# Mutational analysis of a nanobody against a nitrite reductase small subunit

The target was the small subunit of the NAD(P)H nitrite reductase from Nitrospirota. The site consisted mostly of loops in the C-terminal part of the chain, together with a few strand residues.

Target sequence: MREEFKTHDQLDDGFCAVARVDEIPPGTGRTVKVAGKTVALFRVNDQFFAINNICPHEGGPLAKGRVKGFVVSCPWHDLAFDIRSGYGTDGGGYCVACYEVKVHDGQVYVKVRPKTF

The binder was a nanobody (VHH) of 120 residues, starting from this sequence: QVQLVESGGGMVQPGGSLRLSCAASGFTVSDYFMSWVRRAPGKGPEWVSYISSNGGLIIYADSVKGRFTISRDNAKNTLYLQMNSLKPEDTALYYCARKDQYGDDARIYWGQGTQVTVSS

Structure prediction before any mutation:
């Protein structure tokens, strides 16, 4: 295996297929892999949001965190992040990467921006 | 030599309006995720509004949705925040922020901020 995903898995401009809509229960998150990155993908109010899965405090898996509204709390130490922007909500100055998401024909696509920009 | 210079703050009565500007230099605003972040007295940073690099995604915090509008002028390399129906709880130092995302990392570059004070 040299290339994990071919161009036919992509919608356009570097978006990769990561999950079907019906695989993600409303109000929950799921860990997905995108371009070698571990991403937390959330479904809230029929919208999808993608952030880095790795909590910046000690690496807790944000996809397994408790979701209330648009805020996820890390299951290890309760640091909270707005899943739409990746900004921490606790006033501590933490943030996580957030990623562009598209939905097309029941398929969720996520793009991880190349570091070269 | 990245610079973000906020302006347009001031004192205003509840229900009033202000328009904040953020003049950027050393980079092109349309190449980055840009946001407005505020810090109320005694509190940490609170995200207010976010605009993606291509402008296709614009998001607001629930506390400001319907009252604030983020926009940008690419020709002037400037980010704006139109704030309407201001409330005392909007009192804060408002920062223009460039969110850099490198793989799994994210970093925030801030300006010096512009003070908004809403009181009678």
């Amino acid at each position: 295996m040299r290339e994990e995903f071919k161009t036919h898995d992509q919608l356009d401009d570097g978006f990769c297929a990561v999950a079907r809509v019906d695989e993600i229960p409303p109000g929950t998150g799921r860990t997905v892999k995108v371009a070698g990155k571990t991403v937390a993908l959330f479904r809230v109010n029929d919208q999808f949001f993608a952030i880095n899965n790795i909590c910046p405090h000690e690496g807790g898996p944000l996809a397994k965190g408790r979701v209330k509204g648009f805020v996820v709390s890390c299951p290890w130490h309760d640091l909270a992040f707005d899943i739409r922007s990746g900004y921490g909500t606790d006033g501590g100055g933490y943030c996580v990467a957030c990623y562009e998401v598209k939905v097309h024909d029941g398929q969720v696509y996520v793009k991880v921006r190349p570091k070269t920009f | 030599q990245v610079q973000l210079v906020e302006s347009g703050g001031g004192m205003v009565q509840p229900g009033g309006s202000l328009r904040l500007s953020c003049a950027a230099s050393g980079f092109t605003v349309s190449d980055y995720f840009m946001s407005w972040v505020r810090r109320a007295p005694g509190k940490g940073p609170e995200w207010v509004s976010y605009i993606s690099s291509n402008g296709g995604l614009i998001i607001y915090a629930d506390s400001v949705k319907g009252r604030f509008t983020i926009s940008r002028d690419n020709a002037k390399n400037t980010l704006y925040l139109q704030m309407n129906s201001l409330k005392p709880e909007d009192t804060a130092l408002y920062y223009c922020a460039r969110k850099d995302q490198y793989g799994d990392d994210a970093r925030i570059y801030w300006g010096q901020g512009t003070q908004v004070t809403v009181s009678s």

All structures and binding effects were predicted by computation, and none was measured. Residues are numbered sequentially along each chain, not by an antibody scheme. Each mutant was made from the current lead, initially the starting design, and compared with it.

## Binder CDR loops

The first mutant combined F33I in CDR1 with D105N in CDR3. The starting design could not be placed reliably on the target, so the contacts of all its residues were unknown. F33I+D105N was predicted to weaken binding. The mutant also lacked a reliable placement, leaving the effects of the lost ring and lost charge unresolved.

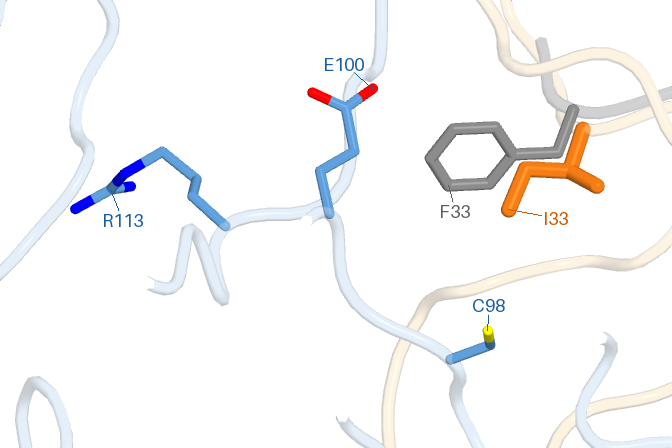
F33I near target C98, E100 and R113, with the old side chain gray, the new one orange and target residues blue. Dashes in these pictures mark polar contacts in a single prediction; the description keeps to bonds found in a majority of the models.

A106F replaced a methyl group in CDR3 with an aromatic side chain. Carrying it, the nanobody was expected to be a weaker binder than the current lead. No dependable binding mode emerged to explain why.

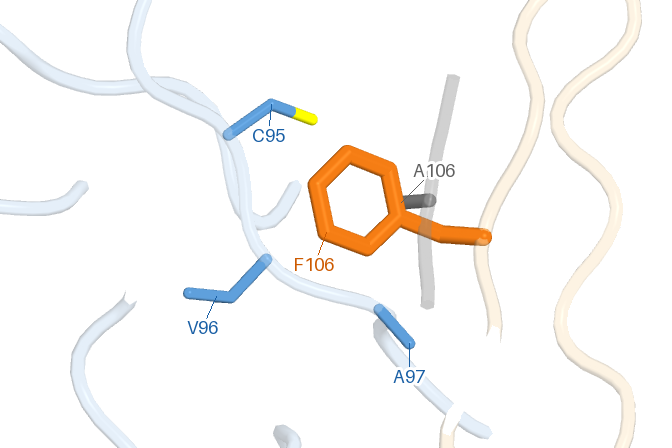
A106F beside target C95, V96 and A97.

F33M+S35R+Y50E removed aromatic rings from CDR1 and CDR2 and introduced opposite charges. Following these mutations, the modelled complex was less stable. Its geometry remained uncertain, and no single mutation could be blamed.

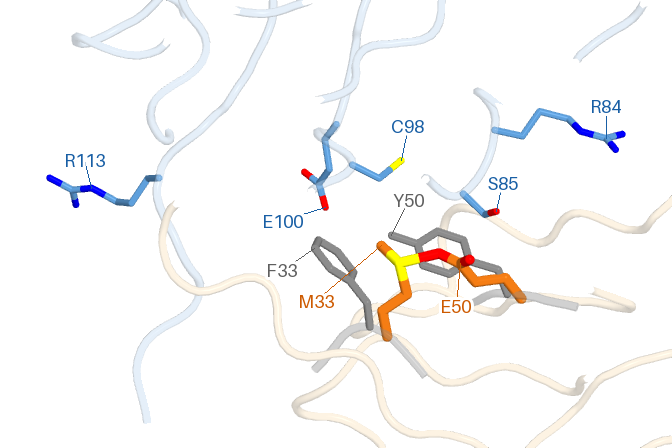
Y50E and F33M with target R84, S85, C98, E100 and R113.

Q101V exchanged a polar amide in CDR3 for a branched hydrophobic group. It weakened predicted binding, again without interpretable contacts.

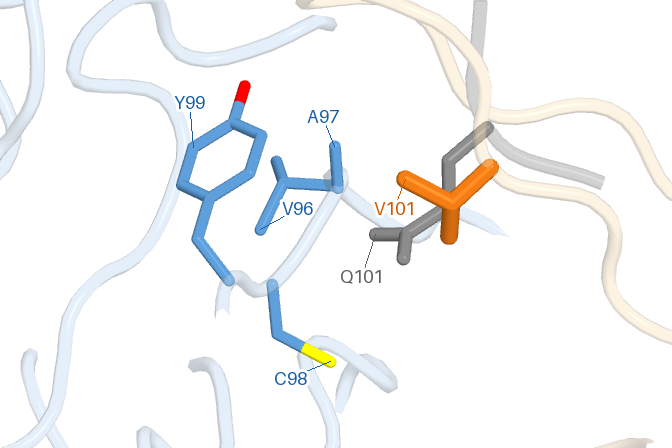
Q101V near target V96, A97, C98 and Y99.

S35Y+Y102Q added a tyrosine to CDR1 and removed one from CDR3. With this pair, the nanobody was predicted to bind more weakly than the current lead. Its position on the target was too uncertain to suggest a cause.

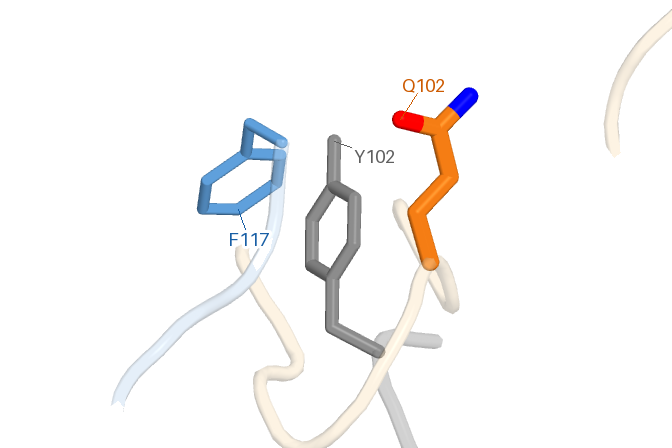
Y102Q near target F117, with the old binder superimposed on the new pose.

G103M put a long side chain at a flexible CDR3 position. After this mutation, the computed complex was less stable. Losing glycine may have restricted the loop, but no trustworthy structure was available to support that idea.

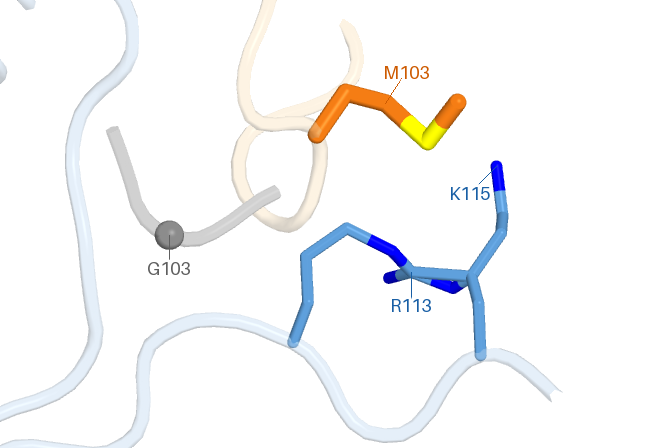
G103M near target R113 and K115, with the old binder superimposed on the new pose.

K99V+Y102Q took a positive charge and an aromatic ring out of CDR3. The pair was predicted to weaken binding. Its contacts could not be assigned, and the starting design remained the current lead.

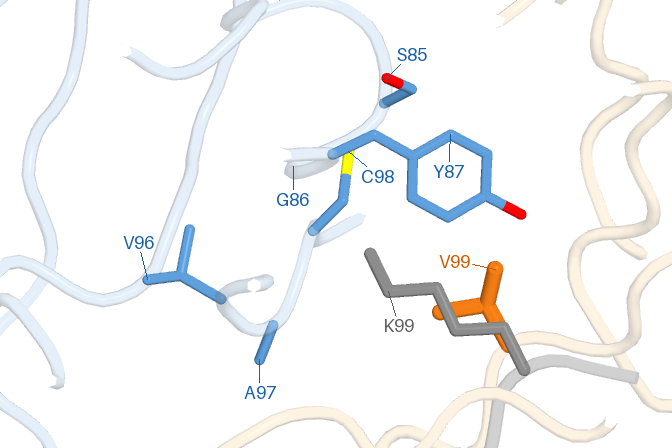
K99V among target S85, G86, Y87, V96, A97 and C98.

M34E replaced a hydrophobic CDR1 residue with an acidic one. Carrying M34E, the nanobody was expected to be a stronger binder, and it became the current lead. The complex now had a defined geometry, yet binder E34 made no persistent contact with the target, so contacts did not explain the gain. This position usually faces the nanobody core, which suggests an indirect effect on loop shape, although a buried charge could also compromise folding.

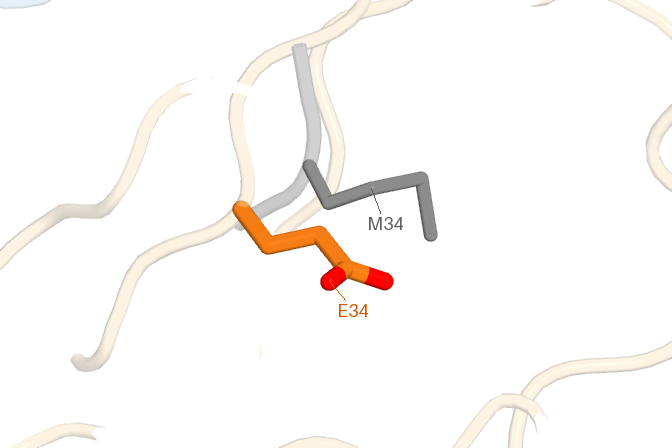
M34E, with no target residue close enough to be drawn.

## The target's C-terminal tail and the segment around V96

D31Y+Y102D altered binder residues at the edge of contact: D31 grazed target R113, and Y102 grazed target K115 and T116. Following these mutations, the modelled complex was more stable, and both were carried forward. Binder Y31 rested against target R113, while binder D102 lay against target K115 and hydrogen-bonded to the backbone and side chain of T116. A compact carboxylate plausibly suited this polar, basic tail better than a ring, though this mutant did not separate the two mutations.

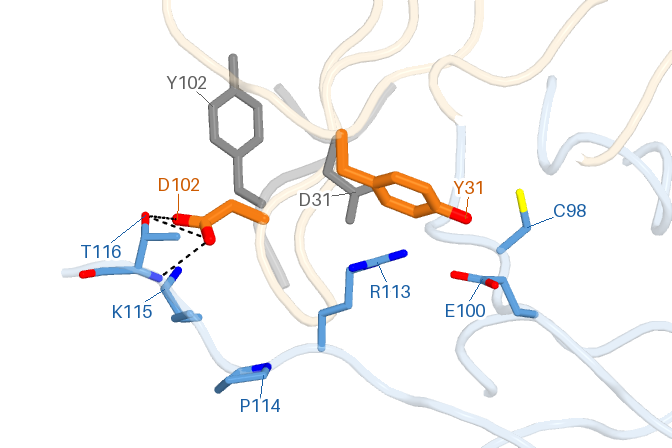
Y102D and D31Y with target C98, E100, R113, P114, K115 and T116.

A97M+Q101M+D105E fell entirely within CDR3. Binder A97 had only brushed target Y87, and binder D105 had formed a salt bridge with target K115. Binder Q101 had lain against target A97 and C98, hydrogen-bonding to the C98 backbone. The combination was predicted to weaken binding greatly, and the nanobody could no longer be placed reliably. Methionine cannot reproduce glutamine's hydrogen bonding, which offered one explanation, but added bulk at binder position 97 or added length at 105 could also have contributed.

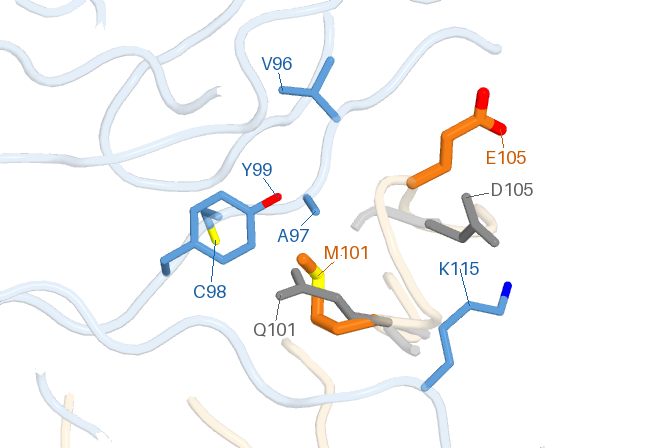
Q101M and D105E superimposed on the earlier pose, near target V96, A97, C98, Y99 and K115.

A106Y enlarged a CDR3 alanine that sat against target V96 and A97. With it, the nanobody was predicted to be a far weaker binder than the current lead. Binder Y106 contacted target C95 and V96 and hydrogen-bonded to the C95 backbone, while binder Y31 reached target E100 and binder D104 bonded to target Y99. However, binder W47 and D104 lost their hydrogen bonds to target G88 and N52, respectively, and binder K99 lost contact with target G86. The ring probably displaced the surrounding interface, a reading consistent with the earlier A106F result.

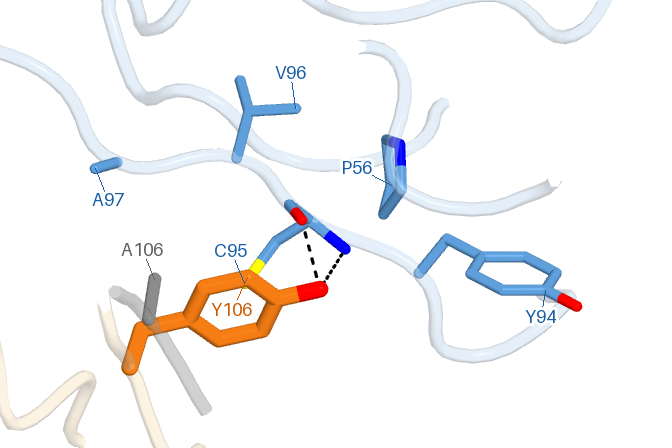
A106Y beside target P56, Y94, C95, V96 and A97.

## CDR1 and the target's basic residues

In Y31E+F33I+D105Y, the outgoing binder Y31 had leaned on target R113, and binder D105 had paired with target K115. Binder F33 had contacted target Y87 and C98, with a backbone hydrogen bond to Y87. Following these mutations, the computed complex was far more stable, and this mutant became the current lead.

Binder E31 kept the contact with target R113 and added a salt bridge. Binder I33 fitted against target S85 and Y87 and retained the backbone bond, while binder Y105 lay against target K115 in place of the former salt bridge. In the framework, W47 exchanged its hydrogen bond to target G88 for contact with T89. Charge pairing at position 31 and a better fit at 33 were plausible contributors, but neither was isolated. F33I had also appeared in an unfavorable mutant, so its value may depend on its neighbors.

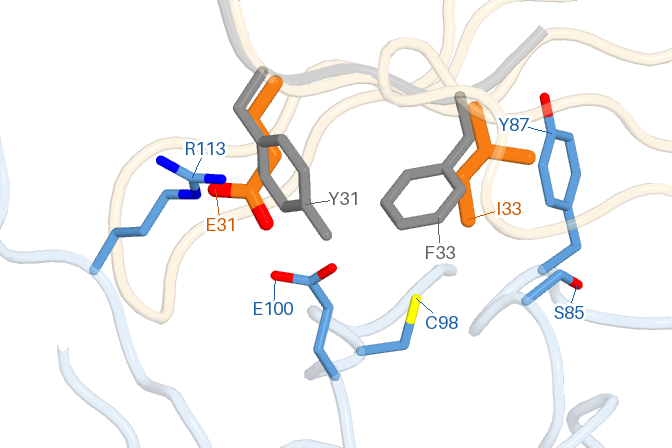
F33I and Y31E with target S85, Y87, C98, E100 and R113.

E31D+G103N+D104I shortened the acid paired with target R113 and replaced a glycine that skimmed target A97, Y99 and the tail. It also removed binder D104, which had a salt bridge to target K37 and a backbone hydrogen bond to target N52. These mutations greatly weakened predicted binding. Binder D31 and N103 made no lasting contacts, and I104 kept only the backbone bond. Binder I33 lost its hold on target S85 and Y87, although binder E34 gained contact with Y87 and binder L57 with target R84. The loss of the salt bridges was a likely cause, perhaps compounded by a less flexible CDR3.

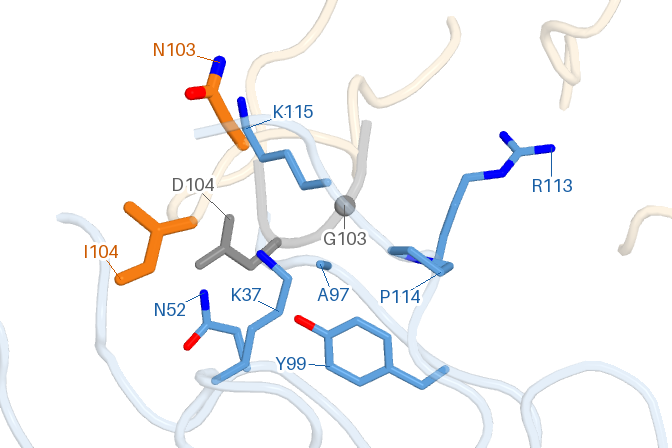
D104I and G103N with target K37, N52, A97, Y99, R113, P114 and K115.

## Contacts around target Y87 and T116

S35Y+D102W placed large aromatics at small polar positions. Binder S35 had touched and hydrogen-bonded to target Y87, and binder D102 had engaged target K115 and T116. Carrying this pair, the nanobody was expected to bind far more weakly than the current lead. No reliable binding mode remained. Crowding at Y87 and loss of the T116 bonds were both plausible, and every mutant that enlarged binder S35 had fared worse, though always with other mutations present.

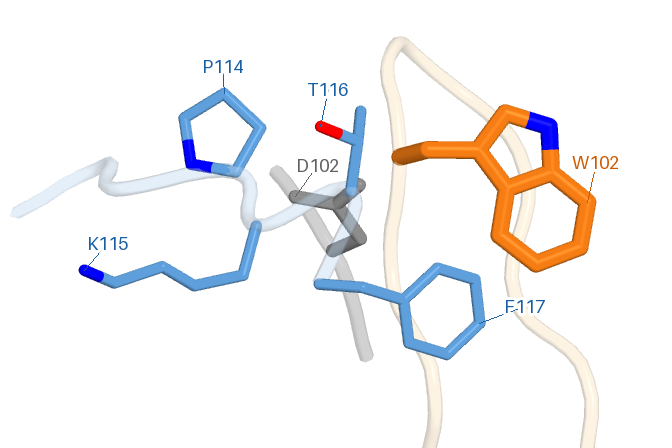
D102W beside target P114, K115, T116 and F117.

D102Y alone restored the original tyrosine in place of the aspartate bonded to target T116. After this reversion, the modelled complex was far less stable. Binder Y102 made only glancing contact with target K115. More distant interactions also disappeared: the hydrogen bonds from binder S35 to target Y87 and binder N54 to target E100, and the contact of binder W47 with target T89. This mutant isolated the value of aspartate over tyrosine and suggested that holding the tail helped seat the whole nanobody.

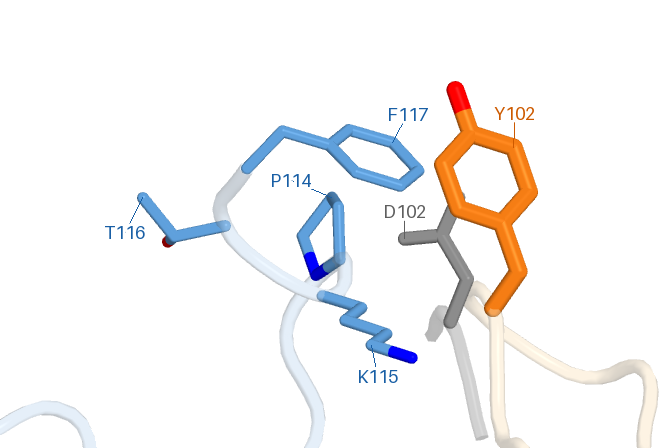
D102Y beside target P114, K115, T116 and F117.

K99L replaced a CDR3 lysine that lay along target G86, Y87 and C95. That lysine had hydrogen-bonded to the backbones of target S85 and V96, and through its own backbone to Y87. K99L was predicted to weaken binding severely, and the placement of the nanobody became uncertain. Leucine lacks the reach and the amino group that probably bridged these parts of the loop, as did valine in the earlier K99V+Y102Q mutant.

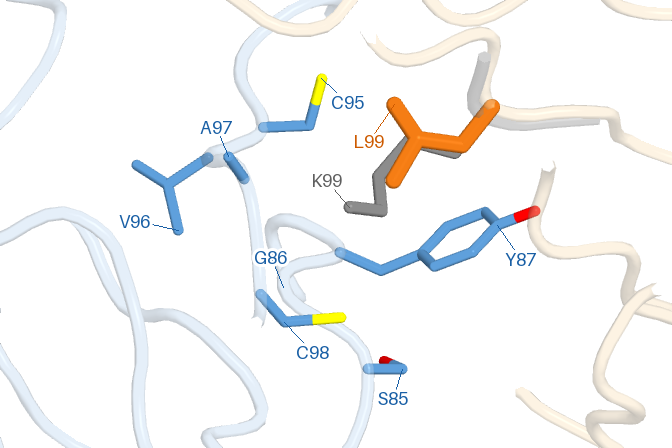
K99L superimposed on the earlier pose, among target S85, G86, Y87, C95, V96, A97 and C98.

E31D+E34M+Y105D returned three positions to their starting residues. Binder E31 had paired with target R113, E34 had lightly touched target Y87, and Y105 had rested on target K115. With these reversions, the nanobody was predicted to be a far weaker binder than the current lead. It had no well-defined position on the target. The shorter acid may have failed to reach R113, and any indirect benefit of E34 would have been lost, but the effects could not be separated.

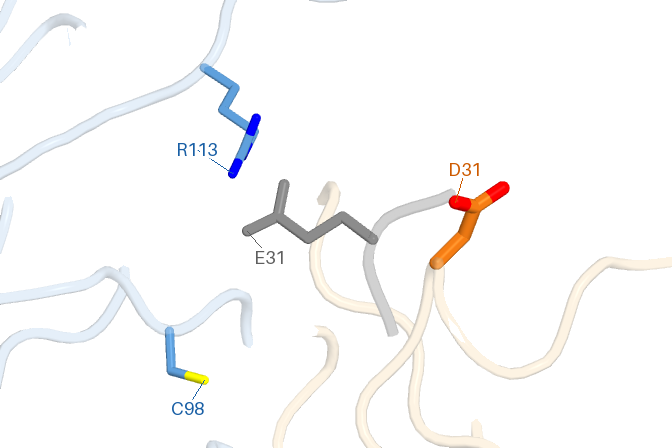
E31D superimposed on the earlier pose, near target C98 and R113.

I33D+R98L changed the binder isoleucine seated against target S85 and Y87, along with a CDR3 arginine in marginal contact with Y87. Following these mutations, the computed complex was far less stable. Binder D33 only grazed target Y87 and C98, and binder L98 remained marginal. The salt bridge from binder E31 to target R113 was lost, as were the contacts of binder W47 with target T89 and binder N54 with target E100. A carboxylate was probably a poor substitute for a hydrophobic group beside Y87, although R98L may also have disturbed the shape of CDR3.

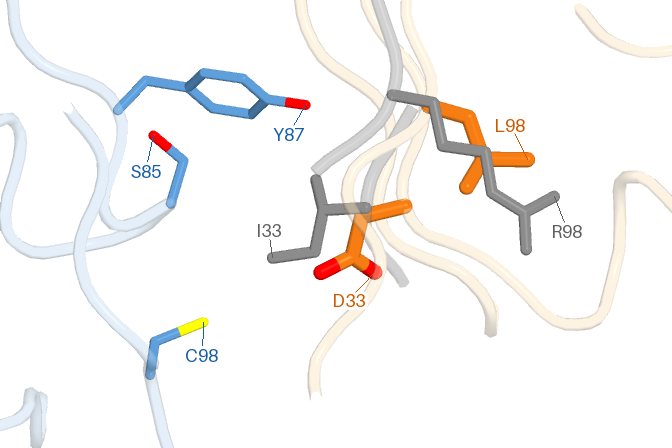
I33D and R98L with target S85, Y87 and C98.

## The interface as a whole

The best design was the lead obtained with Y31E+F33I+D105Y. It differed from the start by D31E+F33I+M34E+Y102D+D105Y, had a confidently modelled interface and was predicted to bind far more strongly.

Final sequence: QVQLVESGGGMVQPGGSLRLSCAASGFTVSEYIESWVRRAPGKGPEWVSYISSNGGLIIYADSVKGRFTISRDNAKNTLYLQMNSLKPEDTALYYCARKDQDGDYARIYWGQGTQVTVSS

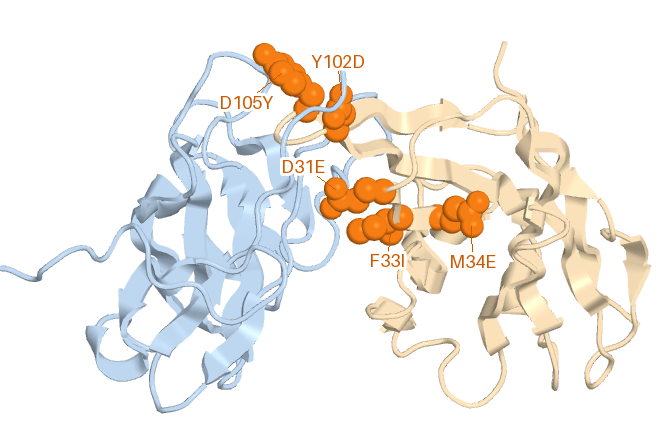
The final complex, with the target pale blue, the binder pale orange and side chains that differ from the start as orange spheres.

The predictions favored a binder that fitted closely around target Y87 and its loop. Binder I33, S35, W47, Y50, K99 and I108 all lay against this tyrosine, although W47 and I108 were never varied. The preferred arrangement had a hydrophobic side chain at position 33, a small polar one at 35, and a lysine at 99 able to reach the target backbone. Nearby, binder Q101 supplied a further hydrogen bond, and a small A106 fitted against target V96.

Around this center, the predictions favored acids facing the target's basic residues: binder E31 at target R113, D102 at target K115 and T116, and D104 at target K37. Position 105 did not require a charge and accommodated tyrosine, while E34 appeared to help indirectly. Single mutations supported binder E34, K99, Q101, D102, G103 and A106, whereas the other preferences rested on combined mutations and modelled contacts. The predictions argued against aromatics at 102 or 106, aliphatic replacements at 99 or 101, and larger residues at 103. Less certainly, they also disfavored bulk at 35, a charge at 33, a shorter acid at 31 and removal of the acid at 104.